Designing a minibinder for a CGNR zinc finger protein

The target is a zinc finger CGNR domain-containing protein from Actinomycetes, possibly just one domain of it. The binding site combines its N-terminal loop with nearby helices and strands, offering hydrophobic patches, acidic side chains and exposed backbone.

Target sequence: MLPLDVLTPDEPRPVLLMNTIWANRSQVHDDLTTVGGLRDFLGVPADQADLDAFRALRQALRDLAGVLTEDTRAVAQDRDLHRAVAEVNRAARSARQWPQLTVRDGELLRGNESEGSIPDRERASIAVEAVELFTGENRVLLRACYAPGCVLYFVKDHPRREWCSPSCGNRVRAARHYRRNRGESPGPNGFS

Starting binder, 63 residues: PLPEERYGPDGPAQREVRELLEAIARRQGREPSPLFVRSVHARLRALSEEDFEALLRELRRAA

The two are predicted to dock like this:
Amino acid sequence: MLPLDVLTPDEPRPVLLMNTIWANRSQVHDDLTTVGGLRDFLGVPADQADLDAFRALRQALRDLAGVLTEDTRAVAQDRDLHRAVAEVNRAARSARQWPQLTVRDGELLRGNESEGSIPDRERASIAVEAVELFTGENRVLLRACYAPGCVLYFVKDHPRREWCSPSCGNRVRAARHYRRNRGESPGPNGFS
Amino acid sequence: PLPEERYGPDGPAQREVRELLEAIARRQGREPSPLFVRSVHARLRALSEEDFEALLRELRRAA
Repeated sequence: MLPLDVLTPDEPRPVLLMNTIWANRSQVHDDLTTVGGLRDFLGVPADQADLDAFRALRQALRDLAGVLTEDTRAVAQDRDLHRAVAEVNRAARSARQWPQLTVRDGELLRGNESEGSIPDRERASIAVEAVELFTGENRVLLRACYAPGCVLYFVKDHPRREWCSPSCGNRVRAARHYRRNRGESPGPNGFS
Repeated sequence: PLPEERYGPDGPAQREVRELLEAIARRQGREPSPLFVRSVHARLRALSEEDFEALLRELRRAA
């Protein structure tokens, strides 16, 4: 089966970071095992300290998502709520950003100024977005995807969306339809 | 590793995936974010040729 997460819709940035852990077939993958992987994800230079910090933030975000969604998947067990909260707060403080006003041809434009490296600024802004997601009205829309083998989270942006991607939804519906039409005893679960 | 001419960062397979994702997003009334596009490109580097081609078939069907 193809990696289903490639077909997921564009999610909020905290969720995109969570989903750098993904699965195909019977194997879980991690896009952030090397500094090169982080550079690819961010699109900017990064070093080992940046990788360690992004991995820590990702773990905290997944722990909090697991709490909020009451995630029962094996990948989501062993959560540490208080450490996760502390880590999100630490990441949010890793760089400051503020709006700036600029002028071009008489038109006022929004710019931004910040301190710290680009990876620190990205990490801080993703953490701030996560605080807004986890505490705002949309927190109840966060879901774990329970399609067999999936490890992703998603934001339920439409009332009928139950899966992280159309591919996961089609796979689950096909399995249910097949069992109903055949009435047969279940074979080996989920992998054929 | 994937053959560079077809599957490298500037290869036609990577370009086709990007175009298909953009077409799908626009049909849904949105533009894909840069972080999303980069996450897809990063994951494509990890796929076997067989999986990459199967993904292309799925995206073409969805687009």

All structures and binding effects described here are computed, not measured. Each round mutates the template, meaning the best binder so far, and is compared with it.

1. What happens with Arg43Asn? In the binder's second helix, Arg43 hydrogen-bonds to the backbone of target Asn19, rests against Trp22 and forms a salt bridge with Asp31. Predicted binding is much weaker, and no reliable bound arrangement emerges. Short, neutral asparagine probably cannot span those partners.

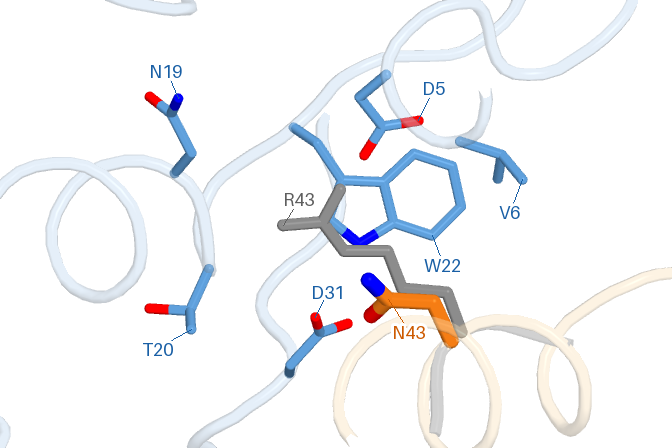
Arg43Asn overlaid on the template's pose, with the old side chain gray, the new one orange, and target residues including Asn19, Trp22 and Asp31 blue. Each close-up shows one of several predicted models, with close polar atoms joined by dashes; the text goes by what most predictions agree on, which may be fewer bonds.

2. How does Arg30Asn fare, at a binder loop position that only grazes target Asp10? It is predicted to be advantageous and joins the template. Asn30 makes no lasting contact with the target, so its contacts do not explain the gain.

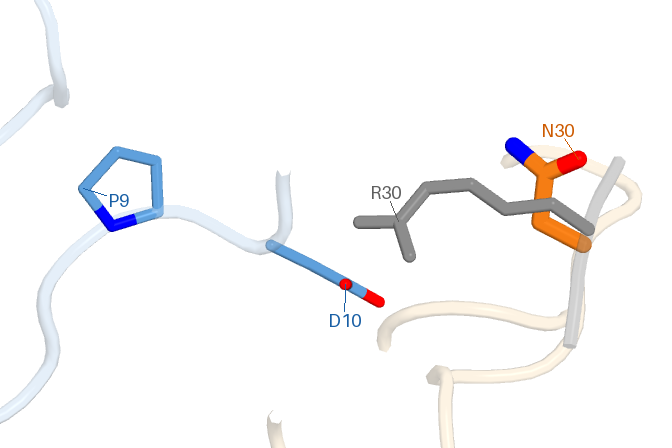
Arg30Asn near target Pro9 and Asp10.

3. What do Leu35His, Phe36Leu and Arg43Lys do together? Binder Leu35 lies against target Arg13, Leu16 and Phe41, and Phe36 against Pro9, Asp10 and Leu16, while Arg43 now also reaches target Val6 and Thr8. The trio is predicted to be very damaging, leaving the binder's placement uncertain. Keeping a positive charge at 43 is not enough here, though no single mutation can be blamed.

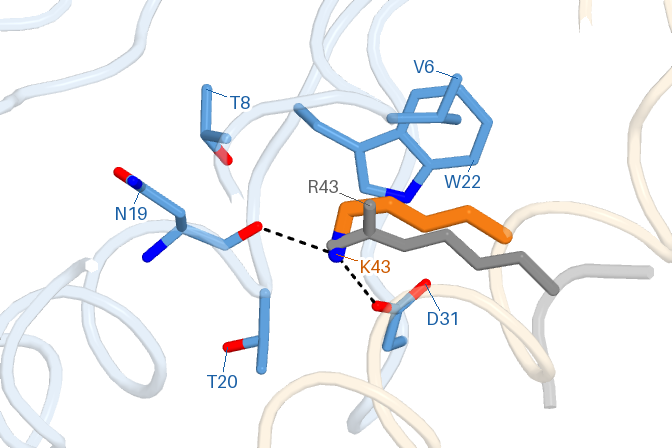
Arg43Lys among target Val6, Thr8, Asn19, Trp22 and Asp31.

4. What about the bulkier set Ala42Arg, Arg43Trp and Leu55Trp? Alongside Arg43's network, binder Ala42 touches target Asp40, and Leu55 meets target Leu7. The set is expected to reduce affinity sharply. No convincing complex forms, perhaps through crowding, the loss of Arg43's hydrogen bonds, or both.

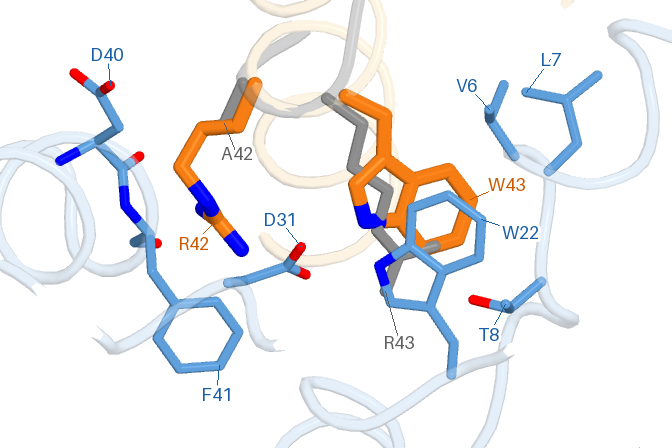
Arg43Trp and Ala42Arg overlaid on the template's pose, near target Trp22, Asp31 and Asp40.

5. How does Arg38Tyr compare? Binder Arg38 hydrogen-bonds to the backbone of target Phe41 and Leu42 and leans on Leu42. Predicted binding is far weaker. The binder shifts to a different pose, with tyrosine against target Thr20, Asp31 and Phe41 and hydrogen-bonded to Asp31. One hydroxyl probably cannot replace arginine's several hydrogen bond donors.

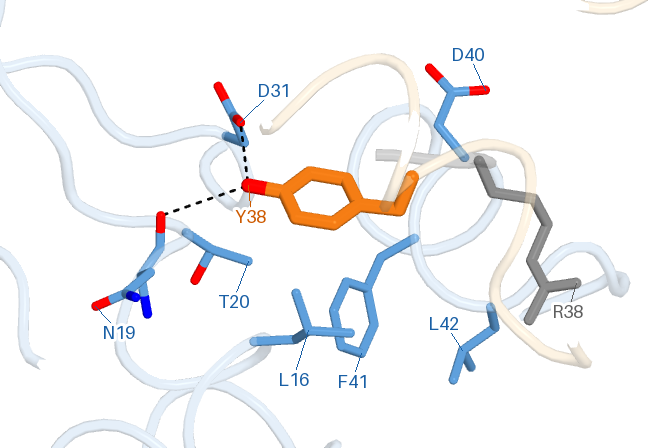
Arg38Tyr with target Thr20, Asp31, Phe41 and Leu42.

6. What comes of Ser39Gln, Arg45Lys and Leu47Phe? Binder Ser39 and Leu47 brush target Phe41 and Val6 respectively, while Arg45 forms a salt bridge with target Asp40. The combination is predicted to be harmful. Lysine keeps the bridge, phenylalanine meets target Met1, Pro3 and Val6, and glutamine skims several residues, so the contacts offer no clear cause.

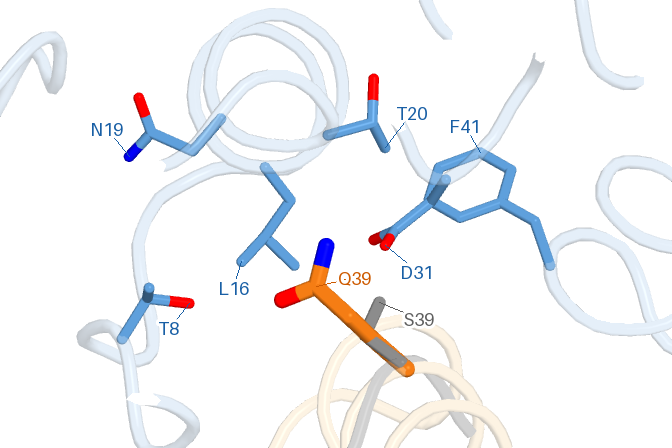
Ser39Gln near target Leu16, Asn19, Thr20, Asp31 and Phe41.

7. What does Ala42Lys do, where the binder's alanine sits against target Asp40? It is expected to reduce affinity greatly. Lysine forms a salt bridge with Asp40 and touches target Asp31, but binder Leu35 trades target Leu16 for Leu42. The long side chain may disturb neighboring packing by more than the charge pair repays.

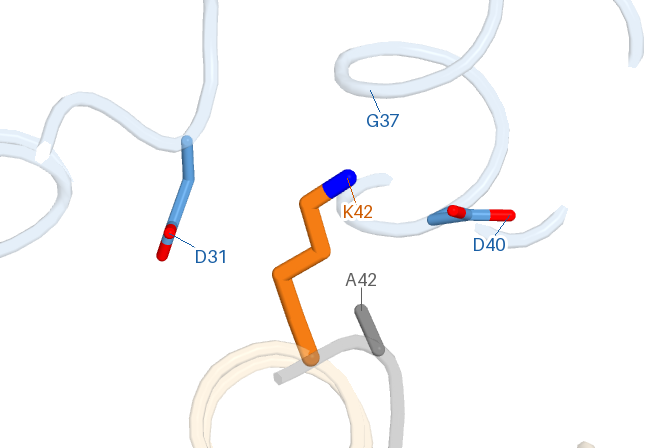
Ala42Lys beside target Asp31 and Asp40.

8. How do Phe36Asn, Arg38His and Arg43Val fare together? They replace the binder's ring against target Pro9, Asp10 and Leu16, and both arginines that bond to target backbone. Predicted binding is much weaker, with no dependable pose. The shorter replacements plausibly sacrifice both packing and hydrogen bonds, though their effects cannot be separated.

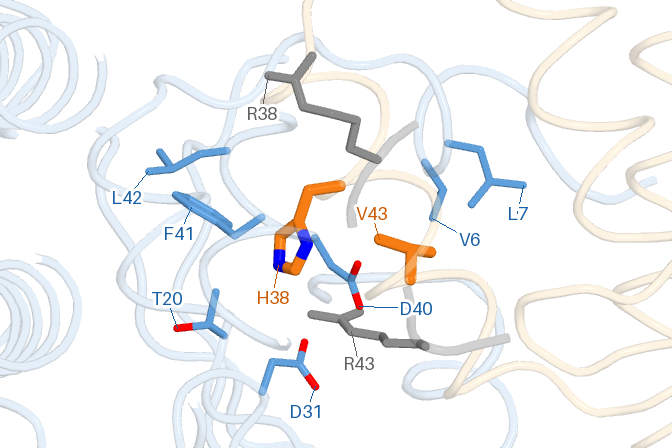
Arg38His and Arg43Val with target Val6, Asp31, Phe41 and Leu42.

9. What if Arg38Phe alone replaces the binder's link to the backbone of target Phe41 and Leu42? This is predicted to be very harmful, and the binder finds no clear placement. Phenylalanine's side chain cannot donate hydrogen bonds, which fits the explanation offered for tyrosine.

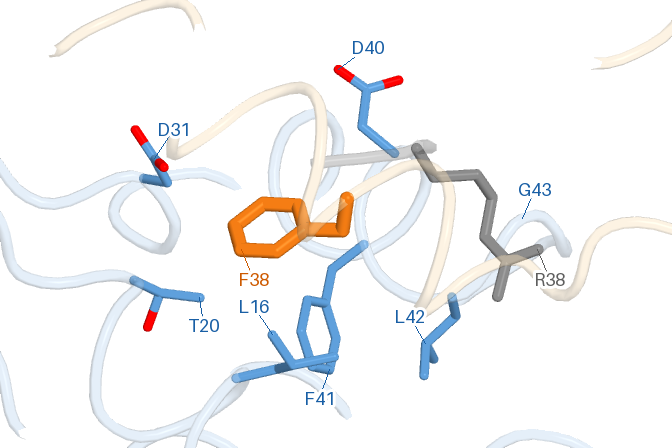
Arg38Phe near target Phe41, Leu42 and Gly43.

10. How does the binder respond to Phe36Gln, where its ring contacts target Pro9, Asp10 and Leu16? Predicted binding is far weaker, and the bound arrangement is uncertain. Flexible, polar glutamine is probably a poor substitute for a flat ring against proline and leucine.

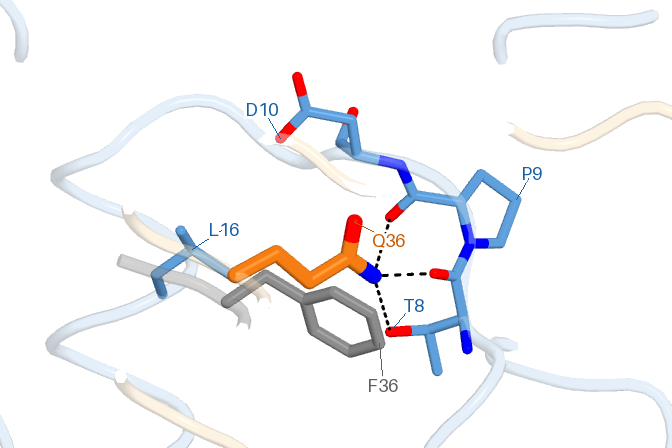
Phe36Gln with target Thr8, Pro9, Asp10 and Leu16.

11. What follows from Arg45Met, at the binder's salt bridge to target Asp40? The mutation is predicted to be highly damaging. Methionine keeps no consistent target contact, suggesting that this position needs charge as well as length.

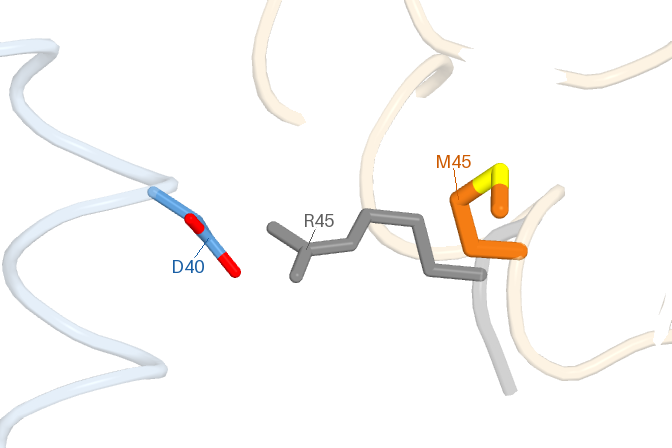
Arg45Met beside target Asp40.

12. What about Leu35Ala, Phe36Tyr and Leu55Val? Binder Leu35 and Phe36 share the patch around target Leu16, and Leu55 touches target Leu7. Predicted binding is stronger, and all three enter the template. Tyrosine keeps the ring's contacts and adds a hydrogen bond to target Thr8's backbone, valine meets target Leu4 and Leu7, and alanine only grazes Leu16. Elsewhere, binder Arg38 bonds to target Asp40's backbone, Leu47 reaches target Trp22, and Asp51 pairs with target Arg25. Tyrosine's extra bond may contribute, but this round does not isolate it.

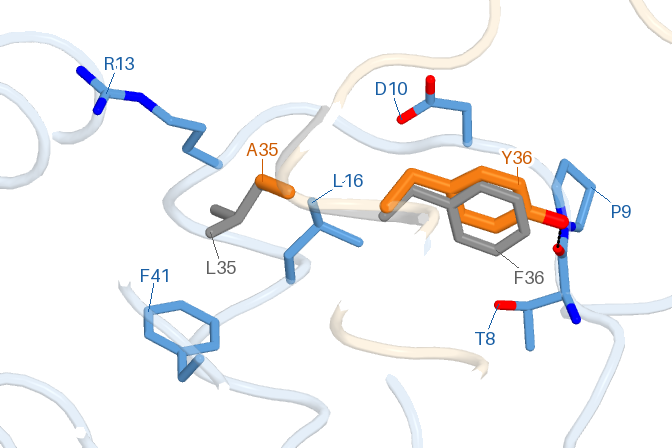
Phe36Tyr and Leu35Ala with target Thr8, Pro9, Arg13, Leu16 and Phe41.

13. What is the effect of Pro3Asp, Leu47Gly and Val55Ala? Binder Pro3 has no regular partner, whereas Leu47 contacts target Val6 and Trp22, and Val55 contacts target Leu4 and Leu7. The set is expected to reduce affinity substantially. Aspartate and glycine hold no contacts, alanine only skims target Val6 and Leu7, and binder Asp51 loses its salt bridge. Reduced hydrophobic packing is a likely cause.

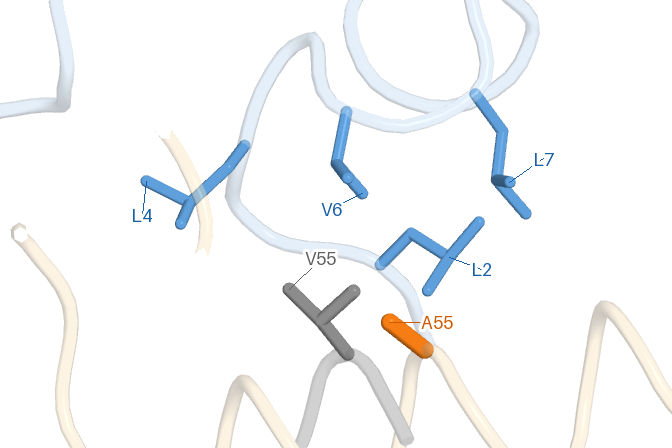
Val55Ala near target Leu4, Val6 and Leu7.

14. How does Arg38Tyr behave in this template, where the arginine bonds to the backbone of target Asp40, Phe41 and Leu42? It is again predicted to be very damaging, this time without a trustworthy pose. That stretch of backbone seems to suit arginine in either setting.

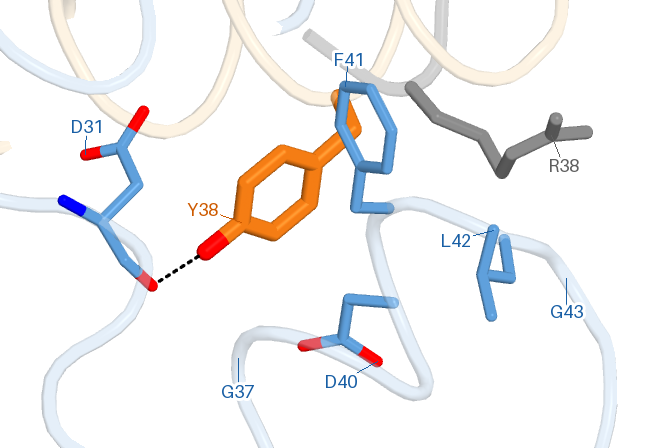
Arg38Tyr with target Asp40, Phe41, Leu42 and Gly43.

15. What does the charge reversal Glu58Arg do, where the binder's third helix touches target Leu7? It is predicted to be tolerated, with about the same binding, so the template stays. Arginine meets target Leu4 instead, and other contacts shuffle. Neither side chain forms a salt bridge, which may explain the indifference to charge.

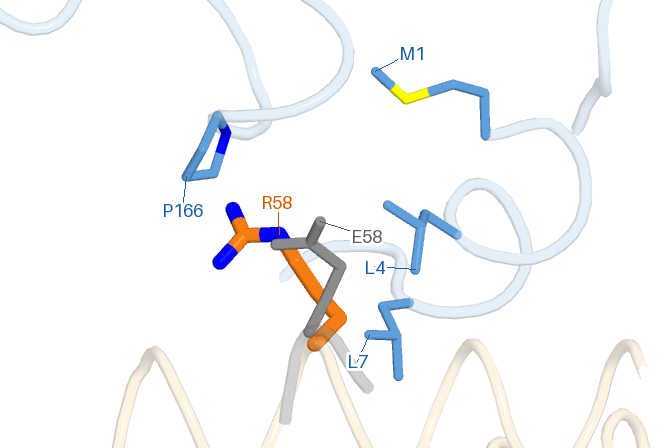
Glu58Arg near target Met1, Leu4 and Leu7.

16. And what does Arg43Glu do? Binder Arg43 currently bonds to the backbone of target Asp5 and Asn19 and lies against Val6 and Trp22. Predicted binding is much weaker, with no settled placement. Glutamate cannot donate those bonds and may be repelled by nearby target aspartates.

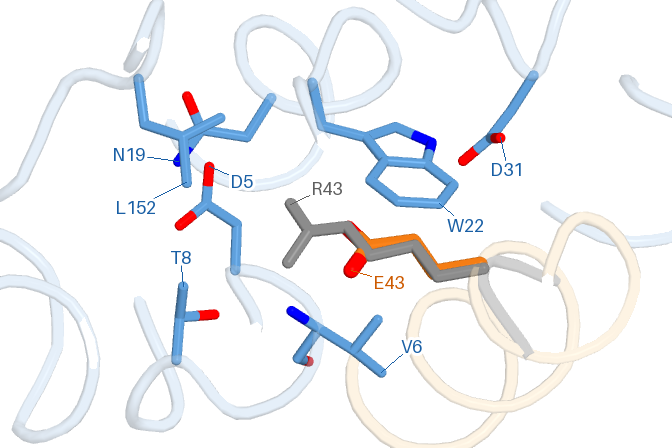
Arg43Glu overlaid on the template's pose, among target Asp5, Asn19, Trp22 and Asp31.

17. What happens with Ala35Leu, where the binder's alanine lightly touches target Leu16? It is expected to enhance affinity and is kept. Leucine again nestles against target Arg13, Leu16 and Phe41, probably filling space that alanine leaves open. This suggests that the gain in round 12 comes from Phe36Tyr, Leu55Val or both.

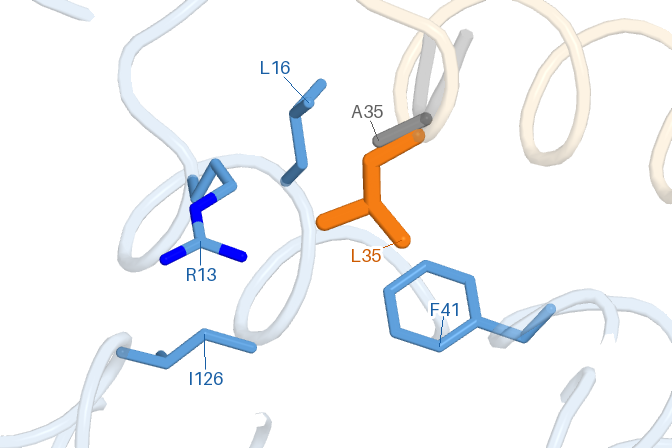
Ala35Leu with target Arg13, Leu16, Phe41 and Ile126.

The best design in the series comes from round 17 and carries Arg30Asn, Phe36Tyr and Leu55Val. Its predicted binding is much stronger than the starting binder's, and its interface is modelled with confidence.

Final sequence: PLPEERYGPDGPAQREVRELLEAIARRQGNEPSPLYVRSVHARLRALSEEDFEAVLRELRRAA

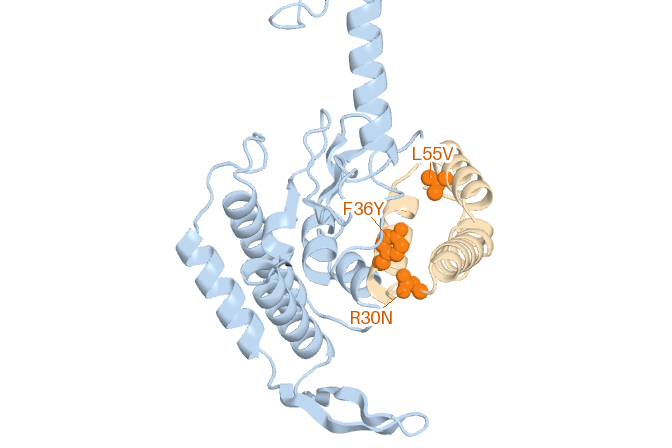
The final complex, with the target pale blue, the binder pale orange and side chains that differ from the start as orange spheres.

The predictions favor an interface carried by the binder's second helix. Arginines at 38 and 43 donate hydrogen bonds to target backbone, and a positive charge at 45 pairs with target Asp40. Leucine at 35 and an aromatic ring at 36 cover the patch around target Leu16, with tyrosine also reaching Thr8's backbone. Beyond that helix, hydrophobic binder residues Leu47 and Val55 meet the target's N-terminal loop, while 58 accepts either charge and 30 does better as asparagine than arginine.

They disfavor aromatic rings at binder position 38, asparagine or glutamate at 43, glutamine at 36, methionine at 45 and probably trimming 47 and 55 together. Position 42 appears best kept small, even when a longer side chain offers a salt bridge.